Designing an antibody Fv against a bacterial adenine-specific DNA methyltransferase

Target sequence: MKHSFARKLRREQTDVERKLWYALRDRRFQGFKFRRQQPVGTYIVDFVCFDAKLIIELDGGQHGDDAHLVYDGARSERLKADGFRVLRFWNYEVIENFDGVLEGIERVLPQTCKT

Starting Fv: VH: EVQLVESGGGLVQPGGSLRLSCAASGFTLSHYSMNWVRQAPGKGLEWVGEIKQKPLGSTTHYAESVKGRFTISRDDSKNSLYLQMNSLKTEDTAVYYCARLNRNDGDYVSVNNNFDPWGQGTTVTVSS VL: DIVMTQTPLSLSVTPGQPASISCKSSQSLVTSNGFQQLNWVLQKPGQSPQRLIYEASYRSSGVPDRFSGSGSGTDFTLKISRVEAEDVGVYYCMQLLGLPTFGQGTKLEIK

The target is a bacterial adenine-specific DNA methyltransferase, or possibly one domain of it. The site includes a strand from Arg85 to Trp90, nearby Asp59, and helical residues from Asp72 to Lys80 and from Tyr92 to Val108. Binder residues are marked heavy or light, unmarked residues belong to the target, and numbering is sequential along each chain. All structures and binding effects described here are computed, and none has been measured.

Q: Trial 1 applies heavy Tyr32Asn/Pro55Ile, in CDR-H1 and CDR-H2, to the starting design. What happens?

A: The pair is predicted to improve binding, and this variant becomes the incumbent, the best design so far and the basis for the next trial. The starting Fv cannot be placed reliably on the target, whereas heavy Ile55 now rests against Trp90 and Tyr92. Heavy Asn32 makes no lasting contact. A nonpolar side chain plausibly suits those aromatic rings, but proline is nonpolar too, and neither mutation can be credited alone.

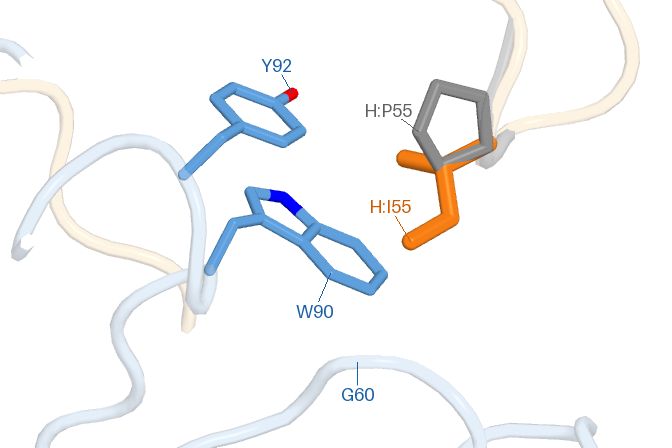
Heavy Pro55Ile near Trp90 and Tyr92, with the old binder laid onto the new pose, the old side chain gray, the new one orange and target residues blue. Here and below, any dashes link polar atoms that lie close in one sampled model; a bond that most other predictions lack is treated as absent in the text.

Q: Trial 2 makes heavy Tyr108Arg/Ser110Gly in CDR-H3. How does it compare?

A: Predicted affinity falls sharply, and the incumbent stays. Heavy Tyr108 hydrogen-bonds to Asp59 and lies against Tyr71, Arg88 and Trp90, while heavy Ser110 only grazes Arg107. The variant has no dependable binding geometry. Arginine may fit poorly beside the positive Arg88, and glycine may loosen the loop, but their effects cannot be separated.

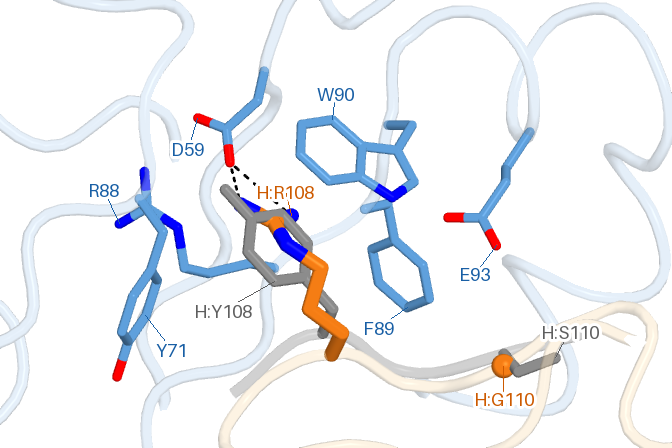
Heavy Tyr108Arg/Ser110Gly, with target residues including Asp59, Tyr71, Arg88 and Trp90.

Q: What follows from heavy Thr28Glu/Val111Gln, in CDR-H1 and CDR-H3, in trial 3?

A: The pair is predicted to be severely damaging and is dropped. Heavy Thr28 has no persistent partner on the target, but heavy Val111 nestles among Phe89, Glu93, Asn97, Gly100 and Val101. After mutation, the Fv's placement becomes uncertain. A longer, polar glutamine probably suits this close, partly hydrophobic spot poorly, although the glutamate may contribute.

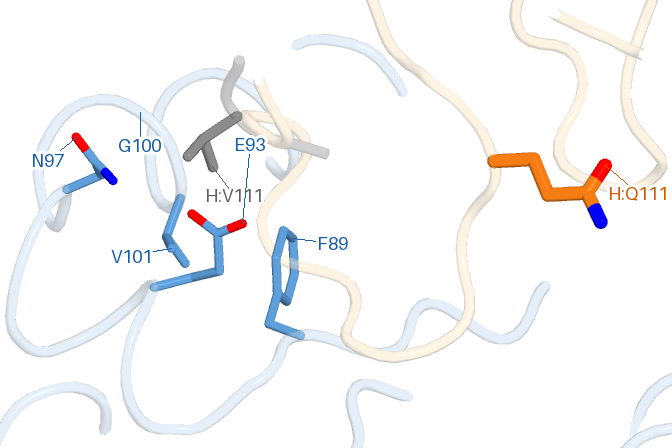
Heavy Val111Gln laid onto the earlier pose, near Phe89, Asn97, Gly100 and Val101.

Q: Trial 4 tests heavy Asn114Lys in CDR-H3. What is the effect?

A: Predicted affinity rises greatly, and the mutation joins the incumbent. Neither the old nor the new side chain consistently touches the target. Elsewhere, heavy Asn113 gains a hydrogen bond to Asn97 and light Asn33 meets Arg85, while a backbone hydrogen bond from heavy His31 to Tyr92 disappears. The effect appears indirect, perhaps working through the shape of CDR-H3.

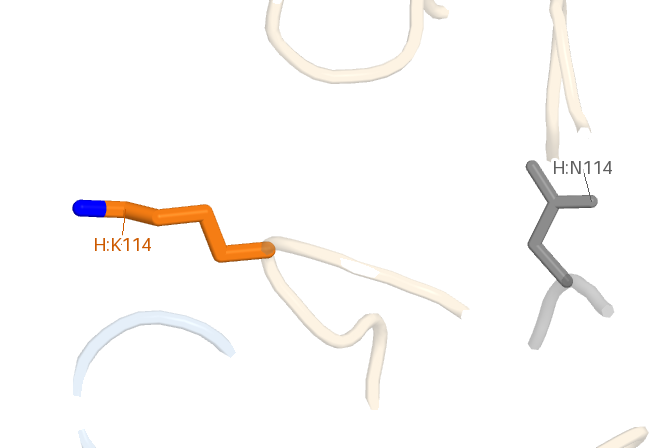
Heavy Asn114Lys, with the old binder laid onto the new pose and no target residue close enough to draw.

Q: How does heavy Tyr108Glu/Val109Arg, in CDR-H3, fare in trial 5?

A: It underperforms badly in silico and is discarded. In the incumbent, heavy Val109 covers Leu87 and Phe89 and pairs its backbone with that of Arg88. In the variant the pose shifts. Heavy Glu108 takes over that pairing, hydrogen-bonds to Ser76 and forms salt bridges with Lys80 and Arg88, while heavy Asp107 loses its bonds to Tyr71, Ser76 and Lys80.

Heavy Arg109 moves to where the tyrosine sat, bridging to Asp59 but approaching the like charge of Arg88. The new salt bridges apparently cannot repay the loss of the original aromatic and hydrophobic fit.

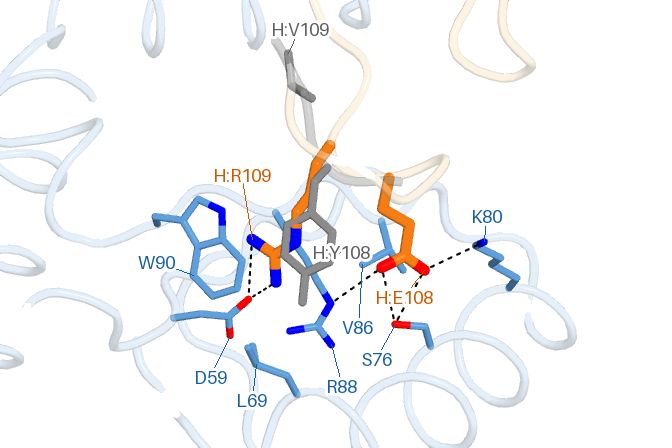
Heavy Tyr108Glu/Val109Arg near Asp59, Ser76, Lys80 and Arg88, with the old binder laid onto the new pose.

Q: Trial 6 makes heavy Ser33Asn/Ile55Pro, changing CDR-H1 and restoring the original CDR-H2 proline. What results?

A: The combination is predicted to be advantageous and is carried forward. Heavy position 33 has no stable target contact before or after, and heavy Pro55 sits against Gly61, Trp90 and Tyr92 just as the isoleucine does. Heavy Tyr108 gains a hydrogen bond to Asp72, while both it and heavy Asp107 release Tyr71. These exchanges do not clearly explain the gain or show which mutation supplies it.

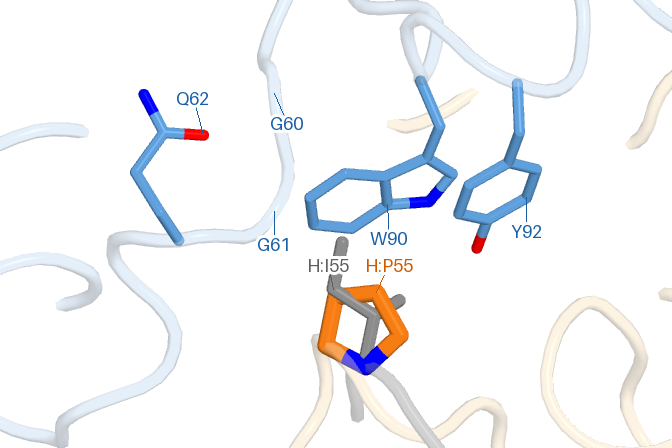
Heavy Ile55Pro beside Gly61, Trp90 and Tyr92.

Q: Trial 7 combines heavy Pro55Ile with light Asn33Met in CDR-L1. Which way does it go?

A: This pair is predicted to impair binding, so neither mutation is kept. Heavy Ile55 retains Trp90 and Tyr92 but loses Gly61. Light Asn33 hydrogen-bonds to the Val86 backbone and touches Leu87; methionine gives up that bond and spreads over Arg85, Leu87 and Val108, while light Phe35 loses Leu87. The exposed strand backbone may prefer a polar partner, though the trial does not isolate that change.

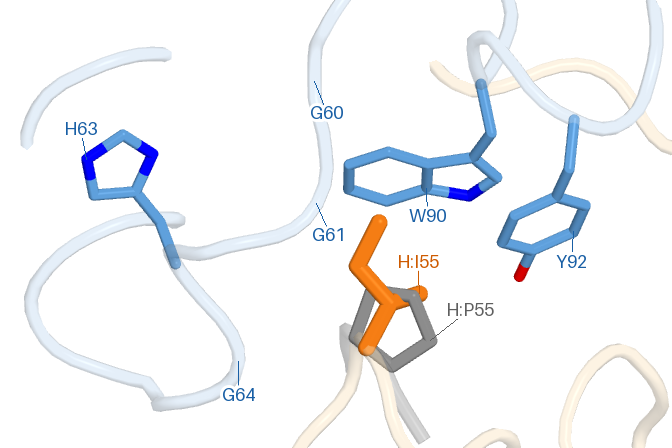
Heavy Pro55Ile with Gly61, Trp90, Tyr92 and neighboring target residues.

Q: What does heavy Gln53Pro, in CDR-H2, do in trial 8?

A: It is predicted to be tolerated, with no clear gain, and the incumbent keeps its glutamine. Heavy Gln53 hydrogen-bonds to Trp90 and Tyr92, whereas proline merely brushes Tyr92. Heavy His31 regains its backbone hydrogen bond to Tyr92. That may compensate, or the glutamine's bonds may be worth little more than bonds to water.

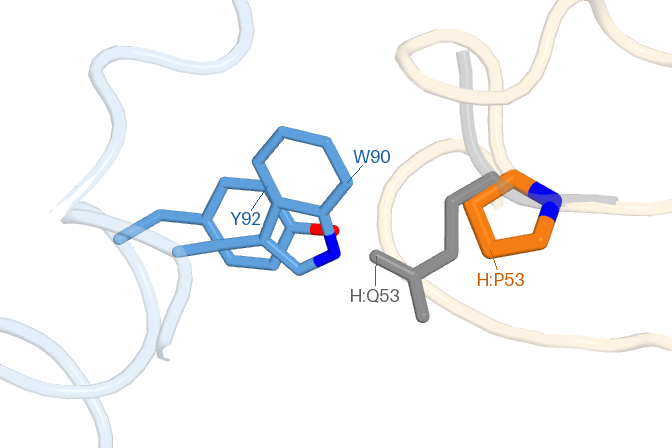
Heavy Gln53Pro next to Trp90 and Tyr92.

Q: Trial 9 introduces heavy Leu56Asp in CDR-H2. What is the outcome?

A: Predicted affinity falls, and leucine stays. Both side chains lie against Trp90, but a charged carboxylate is costly to strip of water and is probably a poorer partner for the indole ring. Elsewhere, heavy Tyr108 loses its hydrogen bond to Asp72 and light Tyr54 gains one to Arg107.

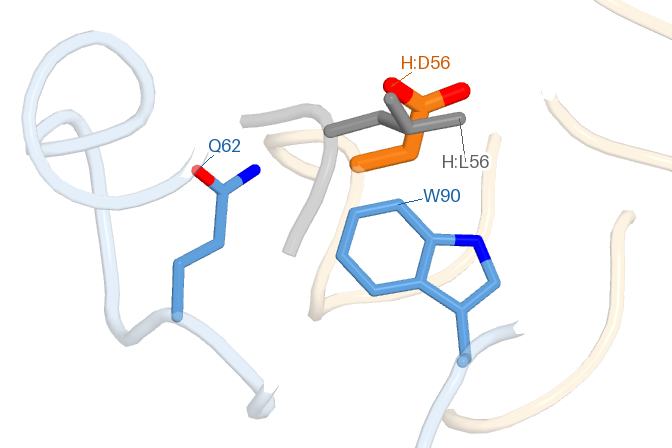
Heavy Leu56Asp near Gln62 and Trp90.

Q: How does heavy Gln53Pro/Asn112Ser, in CDR-H2 and CDR-H3, perform in trial 10?

A: The variant underperforms in silico and is set aside. Heavy Pro53 again trades hydrogen bonds for a faint touch on Tyr92. Heavy Asn112 has no regular target contact, while serine there adds a backbone hydrogen bond to Asn97. Since the proline alone is about neutral, the serine or its combination with proline is the likely cause. The contacts do not show why.

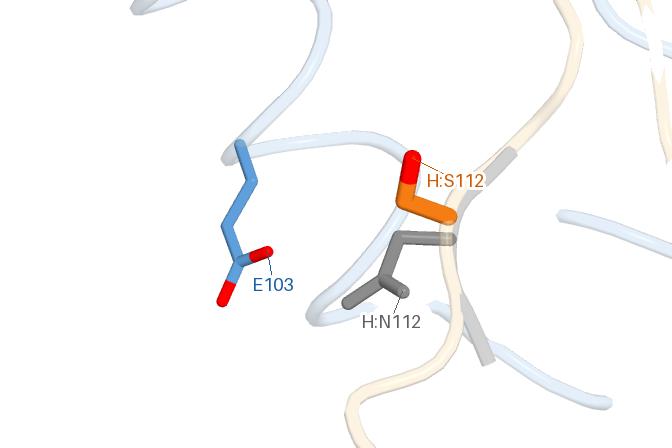
Heavy Asn112Ser with Glu103.

Q: Trial 11 makes heavy Asn32Tyr/Lys52Arg, in CDR-H1 and CDR-H2. What changes?

A: The mutations are predicted to impair binding, leaving the incumbent in place. Unlike the asparagine, the restored heavy Tyr32 skims Glu93 and Glu96. Heavy position 52 holds no lasting contact with either side chain, and heavy His31 gains its backbone bond to Tyr92. Nothing in these contacts accounts for the decline.

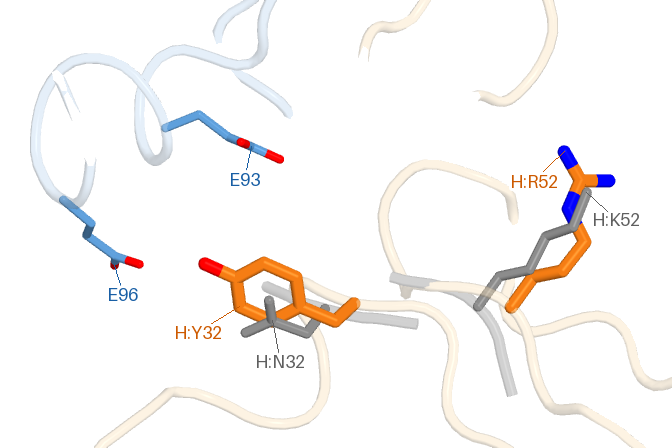
Heavy Asn32Tyr/Lys52Arg with Glu93 and Glu96.

Q: What comes of heavy Val111Trp/Asn112His, in CDR-H3, in trial 12?

A: The pair is predicted to be damaging and is not adopted. Heavy Val111 fits against Phe89, Glu93, Asn97 and Gly100; tryptophan instead lies on Gly104 and Arg107, with a backbone hydrogen bond to Asn97. Heavy His112 also meets Asn97, and heavy Asn113 gains a hydrogen bond to Glu103. Together with trial 3, this suggests that the spot by Phe89 favors a small hydrophobic residue, although both trials include another mutation.

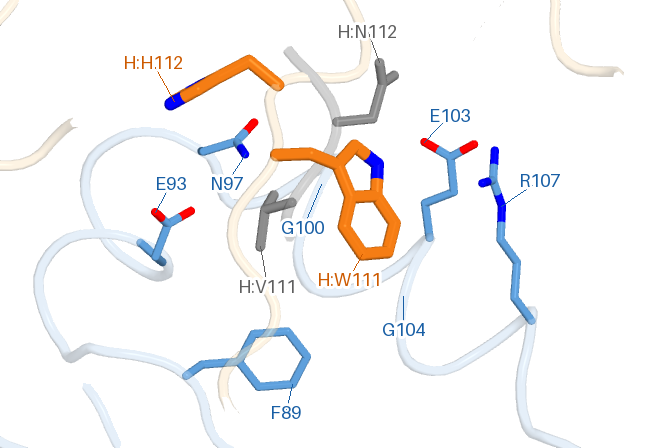
Heavy Val111Trp/Asn112His amid Phe89, Asn97, Gly104 and Arg107.

Q: Trial 13 tests heavy Asp107Ile in CDR-H3. How does it compare?

A: Predicted affinity falls steeply, so aspartate is retained. Heavy Asp107 hydrogen-bonds to Ser76, forms a salt bridge with Lys80, leans on Val86 and pairs backbone to backbone with Arg88. Isoleucine keeps only a glancing contact with Arg88, and light Phe35 loses Gly104. Because even the backbone pairing goes, the carboxylate probably helps hold the loop against the strand.

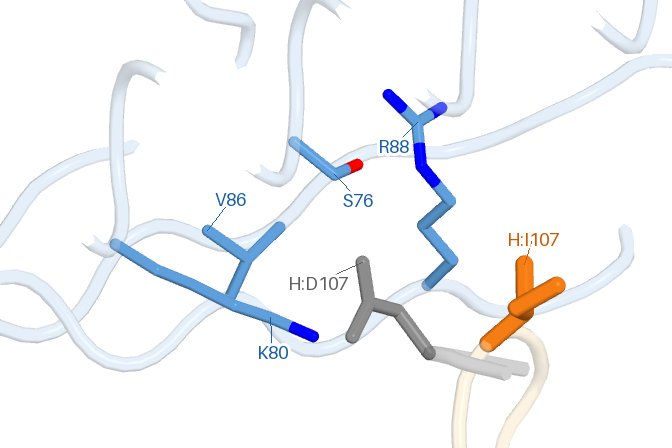
Heavy Asp107Ile with Ser76, Lys80, Val86 and Arg88.

Q: What is the effect of heavy His31Thr, in CDR-H1, in trial 14?

A: Predicted affinity is essentially unchanged, and the incumbent stands. Threonine preserves the histidine's contact with Tyr92 but not its hydrogen bond to Glu96. Heavy Asp107 gains a salt bridge with Arg88, and heavy Tyr108 loses its bond to Asp72. The Glu96 bond seems dispensable, or its loss is offset.

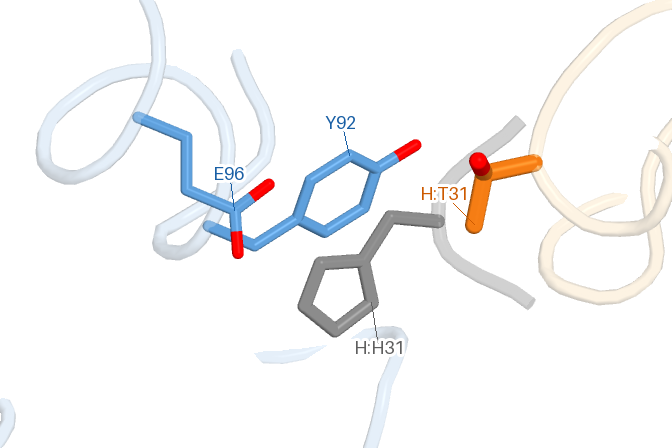
Heavy His31Thr beside Tyr92 and Glu96.

The best design overall comes from trial 6. It carries heavy Tyr32Asn/Ser33Asn/Asn114Lys, with heavy Pro55 restored and the light chain unchanged. It far outperforms the start in silico and has a confidently predicted interface.

Final Fv: VH: EVQLVESGGGLVQPGGSLRLSCAASGFTLSHNNMNWVRQAPGKGLEWVGEIKQKPLGSTTHYAESVKGRFTISRDDSKNSLYLQMNSLKTEDTAVYYCARLNRNDGDYVSVNNKFDPWGQGTTVTVSS VL: DIVMTQTPLSLSVTPGQPASISCKSSQSLVTSNGFQQLNWVLQKPGQSPQRLIYEASYRSSGVPDRFSGSGSGTDFTLKISRVEAEDVGVYYCMQLLGLPTFGQGTKLEIK

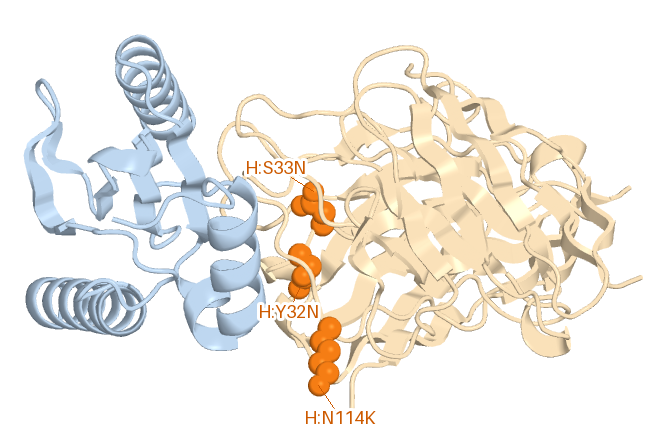
The whole final complex, with the target pale blue, the binder pale orange and side chains that differ from the start as orange spheres.

The predictions favor a binder that lays CDR-H3 along the target strand, with heavy positions 107 and 109 pairing with the Arg88 backbone. The best-supported need is aspartate at heavy 107, facing Ser76 and Lys80. Paired mutations also suggest a hydrogen-bonding aromatic at heavy 108 and small hydrophobic residues at heavy 109 and 111, around Leu87 and Phe89. Nonpolar heavy Pro55 and Leu56 cover Trp90. On the light chain, Asn33 bonds to the target's Val86 backbone, while light Phe35, Tyr54, Glu55 and Tyr58, all untested by mutation, engage the helix around Glu103 and Arg107.

The predictions also favor heavy Lys114 and, less certainly, heavy Asn32 and Asn33, although none steadily touches the target. Heavy positions 31 and 53 each tolerate the one substitution tried. The changes to avoid are removing the carboxylate at heavy 107, placing charges at heavy 56, 108 or 109, and enlarging heavy 111, even when new contacts appear in exchange.